Target, a bacterial peptidase A2 domain-containing protein: MITKVKIKFISPIDGSVSDTPTEHAIPVVPLTVWPSSSKDINVYKPNGLKAGAYALIDTGADLCYVDSDFADDLKLPIAEKTTVSGATSTIETTVRHAVISFTEDERVFSTELTSVPLVSNGRKFQVVFGMQLIKMGALTMDFSNQVFELTFFN

Starting nanobody, numbered sequentially along the chain: QVQLVESGGGLVQAGGSLRLSCAASGRTDILDMVGWFRQAQGKEREFVATILLMAGKTYYTNSVKGRFTISRDDATNTVYLQMNSLKPEDTAIYYCAAGRIGYNTLVRDPRDYDYWGQGTQVTVSS

Predicted starting complex, target first:
Amino acid sequence: MITKVKIKFISPIDGSVSDTPTEHAIPVVPLTVWPSSSKDINVYKPNGLKAGAYALIDTGADLCYVDSDFADDLKLPIAEKTTVSGATSTIETTVRHAVISFTEDERVFSTELTSVPLVSNGRKFQVVFGMQLIKMGALTMDFSNQVFELTFFN
Amino acid sequence: QVQLVESGGGLVQAGGSLRLSCAASGRTDILDMVGWFRQAQGKEREFVATILLMAGKTYYTNSVKGRFTISRDDATNTVYLQMNSLKPEDTAIYYCAAGRIGYNTLVRDPRDYDYWGQGTQVTVSS
């Protein structure tokens, strides 16, 4: 089974989304996020909690990240505590368990997302897909042929 | 270890209804999804329906949409398949299956389900 996810382009200014690259727009994929089961959390049996999001495709990041408020609103289970280093400071935060899907169809992923401020810092996306997720498939960014896809294989 | 026990199968006239139950026991806290597959005589096992336990999201094969409903009881580890408007083509052994969602899971693929019940026969007479 092959799943192709169309990459869209979001304006960092107003959050408008286009199927084609516009000036200054950045590559995102739409997805649905919900809590996963976790033995470390164990208390959790939420029904129906889920939210749509945009995920930045970021080949310059090793890990995947989630907006802190978005993660808290979804009650994503905490896997562990961690730190994220910036240029001048280190932030203590948490790693969250989540299930994600790019389509309403049949492919789902259990993943870990490091919680960081994104939306409160003006970002128009709630998730960052780093290489940890991107390398599970193939990324195509072909501006010459206008093909912008993330592909997952069985 | 997880054990799944199906019940509710039987013989029914076309147009009738049956409700299948799948009772899960053991390490059920590790399960992410529970679903139903069926196998008619001489055919491959096919996907029928699945529910994702945390999100409540449901999936159905096209031939049963609008007729079958998968659900769960939050107070028990039991998943149901309500089968309405049954047709002779629905005749099969129905299997309950359960599994975890991994890093790349196809909810309609039986190979992504780790635990299986023994099956229950559903026979729809014309």
């Amino acid at each position: 089974m092959i799943t192709k996810v169309k990459i869209k382009f979001i304006s960092p200014i107003d959050g408008s989304v286009s199927d084609t690259p516009t000036e200054h727009a950045i590559p995102v994929v739409p997805l649905t996020v919900w809590p996963s089961s976790s033995k470390d959390i164990n208390v959790y049996k939420p029904n129906g909690l889920k939210a749509g999001a945009y995920a930045l495709i970021d080949t310059g990041a090793d890990l995947c990240y989630v907006d802190s408020d978005f993660a808290d609103d979804l009650k994503l289970p905490i896997a562990e505590k961690t730190t994220v280093s910036g240029a001048t400071s280190t932030i203590e935060t948490t790693v969250r368990h989540a299930v994600i899907s790019f389509t309403e169809d049949e492919r789902v992923f259990s993943t870990e997302l490091t919680s960081v401020p994104l939306v409160s810092n003006g970002r128009k996306f709630q998730v960052v897909f780093g290489m940890q997720l991107i390398k599970m498939g193939a990324l195509t960014m072909d501006f010459s042929n206008q093909v912008f896809e993330l592909t997952f294989f069985n | 270890q997880v054990q799944l026990v199906e019940s509710g199968g039987g013989l029914v006239q076309a147009g009738g209804s049956l409700r299948l139950s799948c009772a899960a026991s053991g390490r059920t806290d590790i399960l992410d999804m529970v679903g139903w597959f069926r196998q008619a005589q001489g055919k491959e096992r096919e996907f029928v329906a699945t529910i994702l336990l945390m999100a409540g999201k449901t999936y159905y094969t096209n031939s049963v949409k609008g007729r079958f409903t998968i659900s769960r009881d939050d107070a028990t580890n039991t998943v149901y398949l309500q089968m309405n408007s049954l047709k002779p083509e629905d005749t099969a052994i129905y299997y309950c299956a359960a599994g975890r969602i991994g890093y790349n899971t196809l909810v309609r693929d039986p190979r992504d389900y780790d635990y299986w019940g023994q099956g229950t026969q559903v026979t729809v007479s014309s």

All structures and changes in binding described here were computed, and none was observed experimentally.

## Design 1: positions 103 and 106

The Tyr103→Glu, Leu106→Asn variant was predicted to bind much more weakly than its parent, the best design so far (here the starting nanobody). In the binder's CDR3, Tyr103 had rested against target Met136, and Leu106 against target Met1, Glu106 and Arg107. With both made polar, no reliable complex emerged, and the pair was dropped.

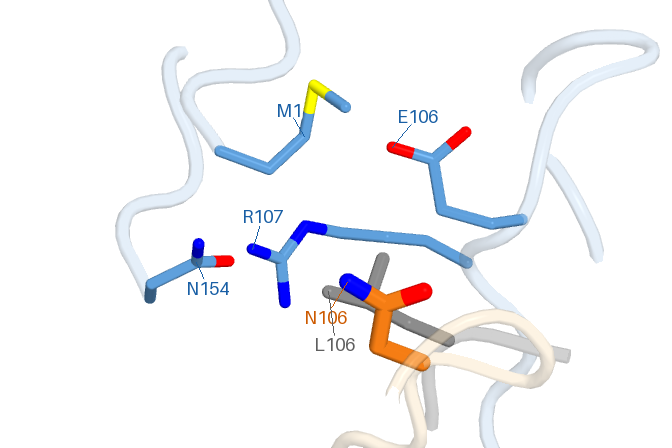
Leu106→Asn near target Met1, Glu106, Arg107 and Asn154, with the old side chain gray, the new one orange and the target blue. Dashes in these pictures mark polar contacts in a single prediction; a bond that most other predictions lack is treated as absent in the text.

## Design 2: position 103

If Tyr103→Glu were made alone, binding would probably be about unchanged. The glutamate only grazed target Phe109, Ser110 and Met136, so the ring's packing on Met136 seemed dispensable. This pointed toward Leu106→Asn as the main problem in design 1. The parent stayed.

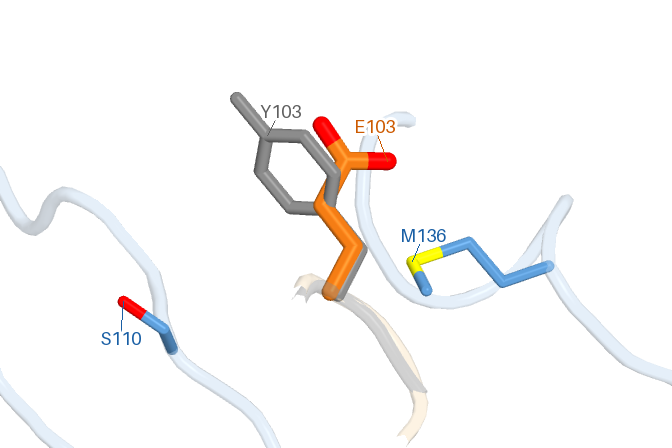
Tyr103→Glu beside target Ser110 and Met136.

## Design 3: positions 105 and 106

Thr105→Ile with Leu106→Ser likely made the nanobody a far looser binder. Thr105 had packed on target Val108 and paired with it backbone to backbone. Isoleucine could in principle keep that pairing, whereas serine offers little of leucine's nonpolar surface. The variant could not be placed confidently, however, leaving the two effects unresolved, and it was discarded.

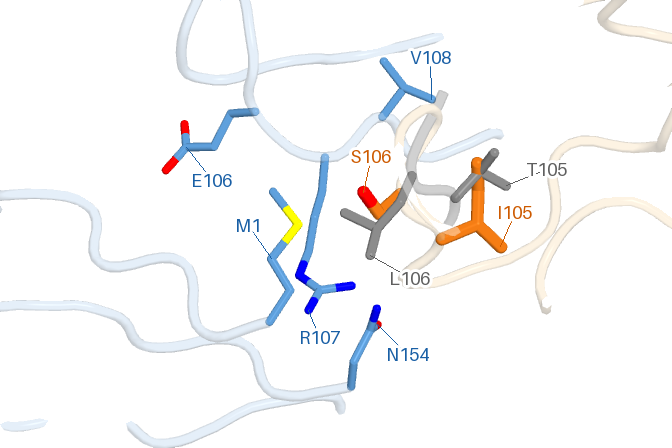
Thr105→Ile and Leu106→Ser with target Met1, Glu106, Arg107 and Val108.

## Design 4: positions 100 and 111

Set against the parent, the Arg100→Phe, Arg111→Tyr variant was a weaker binder in the prediction. These CDR3 arginines had only brushed target Ser37 and Asn154, respectively, and neither aromatic replacement made a lasting contact. Such small changes explained little, though losing positive charge may have mattered near the target's acidic Glu104, Asp105 and Glu106. Both arginines were kept.

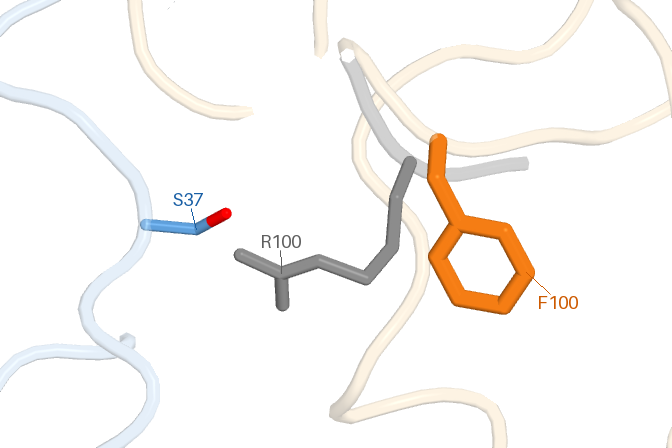
Arg100→Phe near target Ser37.

## Design 5: positions 27 and 101

With Arg27→Asp and Ile101→Arg, binding would probably be severely compromised. Arg27, in CDR1, had no stable contact, but Ile101, in CDR3, lay against target Val99, Val108, Phe109 and Ser110. A charged side chain plausibly suited this largely hydrophobic patch poorly, although the mutation was never tested alone. The binding mode became uncertain, and the parent stood.

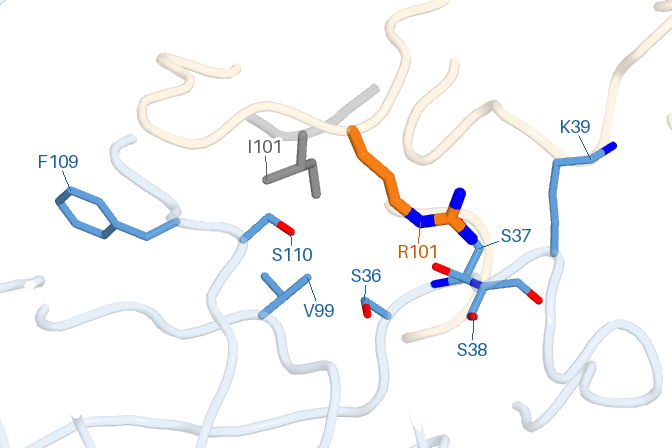
Ile101→Arg, with the variant laid onto the parent's pose, near target Val99, Phe109, Ser110 and the Ser36 to Lys39 loop.

## Design 6: positions 59 and 106

Tyr59→Trp with Leu106→Thr was expected to loosen binding greatly. Tyr59, in CDR2, had packed on target Asp105, where a larger ring might not have fitted. Still, as in designs 1 and 3, a polar replacement for Leu106 coincided with the loss of any trustworthy pose. Neither mutation was retained.

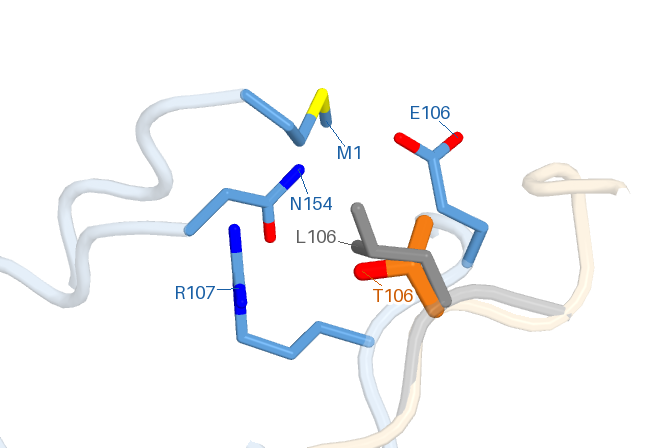
Leu106→Thr among target Met1, Glu106, Arg107 and Asn154.

## Design 7: positions 54 and 55

The Met54→Ile, Ala55→Pro variant was predicted to be a stronger binder than the parent. In CDR2, Met54 had lain along target Pro35, Ser36, Ser37, Tyr44 and Pro46. Isoleucine kept Pro35 and Ser37, reached Trp34 and formed a backbone hydrogen bond with Gly48. Proline preserved alanine's contact with target Trp34 and added Lys50, while the backbone of binder Leu31 gained a hydrogen bond to target Ser37.

A branched side chain next to a rigid proline may have settled the loop against the tryptophan. The pair was carried forward as the new parent.

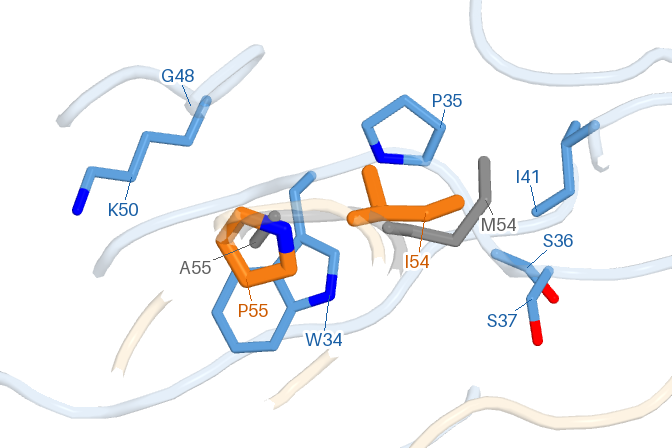
Met54→Ile and Ala55→Pro with target Trp34, Pro35, Ser37, Gly48 and Lys50.

## Design 8: positions 112 and 114

If Asp112→Ala and Asp114→Ala were made, binding would probably improve. Neither CDR3 position held a steady target contact, before or after. Elsewhere, binder Leu53 came to pack on target Val43, and framework Arg72 on target Tyr44. Against that, the new backbone hydrogen bonds of Leu31 and Ile54 disappeared, and binder Arg27 approached the like-charged target Lys39.

The benefit was presumably indirect, through loop shape or reduced negative charge. This design became the parent.

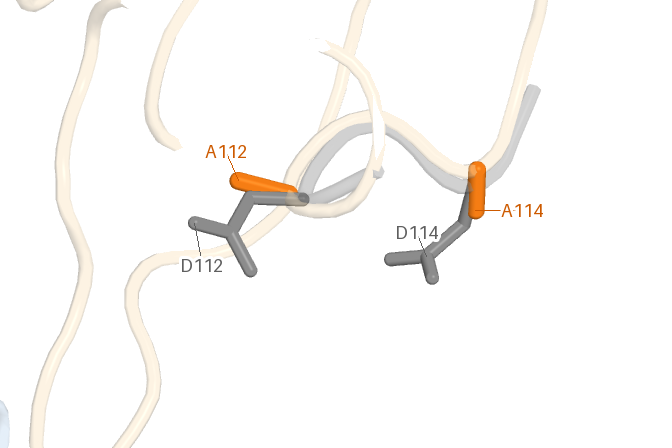
Asp112→Ala and Asp114→Ala, with no target residue close enough to be drawn.

## Design 9: positions 106 and 108

Leu106→Asn with Arg108→Leu likely made the nanobody a looser binder than the parent. Asparagine only skimmed the target residues that Leu106 had packed against. The new leucine at 108 touched target Glu106 but could not replace arginine's salt bridge to it. Binder Leu53 also lost its packing on target Val43 and Tyr44. The parent was kept.

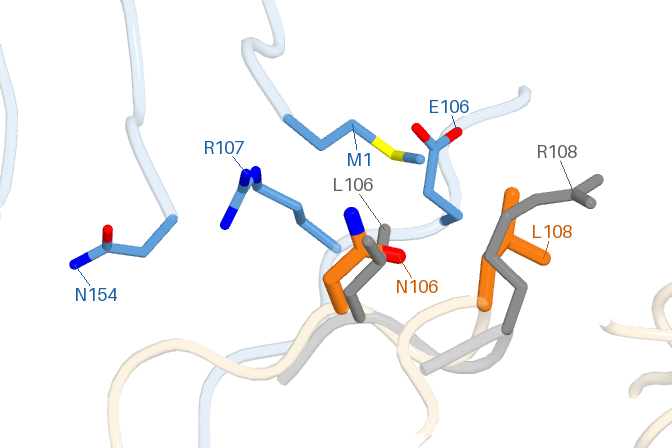
Leu106→Asn and Arg108→Leu facing target Met1, Glu106, Arg107 and Asn154.

## Design 10: position 103

On this parent, the Tyr103→Glu variant was a roughly equivalent binder by prediction. Packing on target Met136 again gave way to glancing contacts. Binder Thr28 picked up target Tyr44, and Arg27 was no longer close to target Lys39, with no evident net benefit. Position 103 still looked tolerant, and the tyrosine stayed.

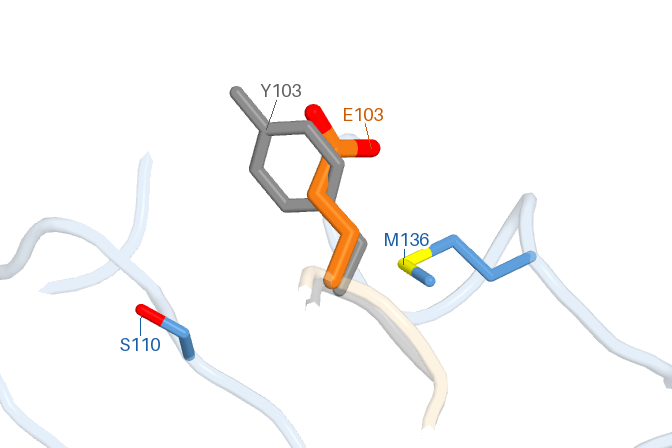
Tyr103→Glu next to target Ser110 and Met136.

## Design 11: position 106

If Leu106→Asn were made by itself, binding would probably be greatly compromised. Asparagine hardly touched target Met1, Glu106 and Arg107, and binder Leu53 again came away from target Val43 and Tyr44. A new hydrogen bond from the Ile54 backbone to target Trp34 did not compensate.

This isolated the cost of the mutation, which was rejected. Leucine probably suited the site because it could cover the methionine and the aliphatic stems of the charged residues, which a polar amide of similar size does poorly.

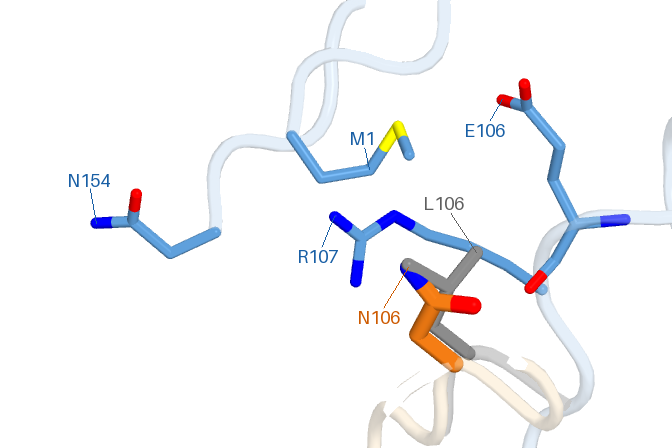
Leu106→Asn against target Met1, Glu106, Arg107 and Asn154.

## Design 12: positions 103 and 106

Tyr103→Glu with Leu106→Asn likely left the nanobody a looser binder than the current parent. Glu103 made only faint contacts, and Asn106 packed on target Met1 alone. In CDR2, Leu53 lost target Val43, while Ile54 traded packing on target Trp34 for a backbone hydrogen bond. The contacts did not clearly explain why this design, like design 9, suffered less than Leu106→Asn alone. The parent remained.

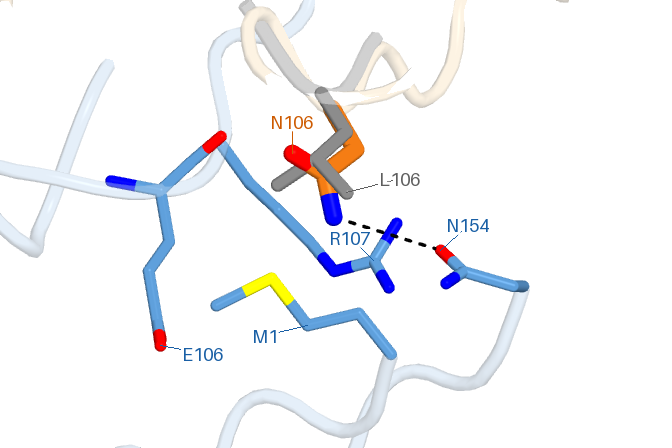
Leu106→Asn with target Met1, Glu106, Arg107 and Asn154 nearby.

## Design 13: positions 55 and 103

The Pro55→Ala, Tyr103→Ile variant was computed to be a much weaker binder than the parent. Isoleucine still packed on target Met136. Alanine kept target Trp34 but lost Lys50, and although binder Lys57 gained contact with that tryptophan, Leu53 left target Val43 and Tyr44. Since position 103 had tolerated glutamate, losing the proline seemed the likelier cause, though this was not isolated. Neither mutation was adopted.

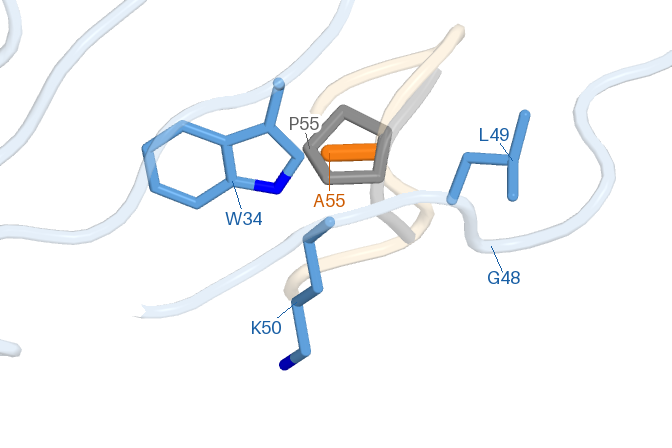
Pro55→Ala beside target Trp34, Gly48, Leu49 and Lys50.

## Design 14: position 99

With Gly99→Ala, binding would probably be improved. Neither residue at this CDR3 position made a stable target contact, yet CDR1 engaged more closely: the backbones of Asp29 and Leu31 hydrogen-bonded to target Ser37, and Asp29 paired with the backbone of target Ser38. Binder Arg27 no longer sat near target Lys39, though Leu53 lost target Tyr44 and Arg72 lost target Pro46.

Alanine restricts the backbone more than glycine does, and may have steadied the base of CDR3 and the neighbouring CDR1. This became the parent.

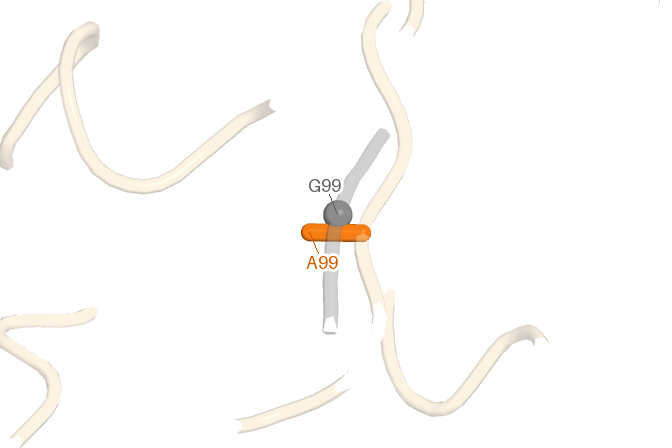
Gly99→Ala, with no target residue near enough to be drawn.

## Design 15: positions 54 and 55

Ile54→Met with Pro55→Ala, restoring the starting CDR2, likely made the nanobody a far looser binder. Ile54 had by now nestled among target Trp34, Pro35, Ser37, Ile41, Val43 and Leu49, whereas methionine reached only Pro35, Ser36 and Ser37. Alanine again lost target Lys50. Hydrogen bonds from binder Ile30 and Arg100 to target Ser37, and from Arg72 to target Val43, also vanished. The isoleucine and proline together appeared to support contacts well beyond their own loop, and both were kept.

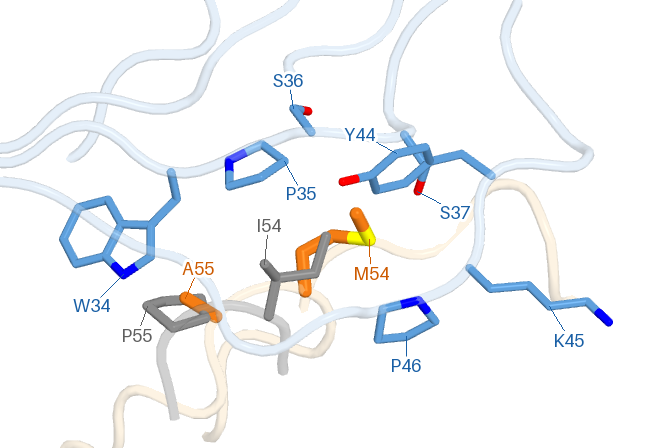
Ile54→Met and Pro55→Ala with target Trp34, Pro35, Ser36, Ser37 and Tyr44.

## The final design and what the target favors

The best overall was design 14, carrying Met54→Ile, Ala55→Pro, Gly99→Ala, Asp112→Ala and Asp114→Ala. It was predicted to bind far better than the starting nanobody, with a confidently modelled interface.

Final sequence: QVQLVESGGGLVQAGGSLRLSCAASGRTDILDMVGWFRQAQGKEREFVATILLIPGKTYYTNSVKGRFTISRDDATNTVYLQMNSLKPEDTAIYYCAAARIGYNTLVRDPRAYAYWGQGTQVTVSS

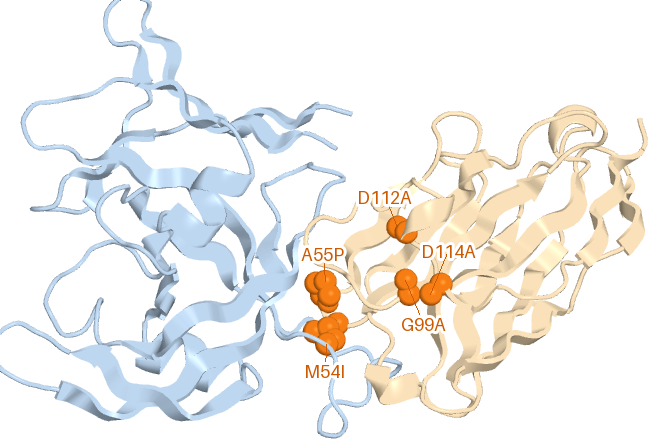
The whole final complex, with the target pale blue, the binder pale orange and the side chains that differ from the start as orange spheres.

The predictions favored a binder that held two regions of the target. Along target Glu106 to Ser110, CDR3 made backbone hydrogen bonds through Gly102, Thr105 and Val107, supported by hydrophobic side chains at 101 and, most clearly, 106. Binder Asn104 hydrogen-bonded to target Arg107 and Phe153, while Lys57 and Arg108 met target Glu104 and Glu106 with positive charge, although these contacts were not tested individually.

Around target Trp34, the predictions favored the compact, nonpolar pair Ile54 and Pro55. Nearby, CDR1 and Arg100 supplied hydrogen bonds to target Ser37, and framework residues packed on target Tyr44. Away from the interface, alanine was preferred at binder position 99 and jointly at 112 and 114, while position 103 accepted either tyrosine or glutamate.

The clearest things to avoid were a polar residue at binder position 106 and reversal of the CDR2 pair. Charge at 101 and aromatic replacements for Arg100 and Arg111 were also disfavored, on the weaker evidence of double mutants.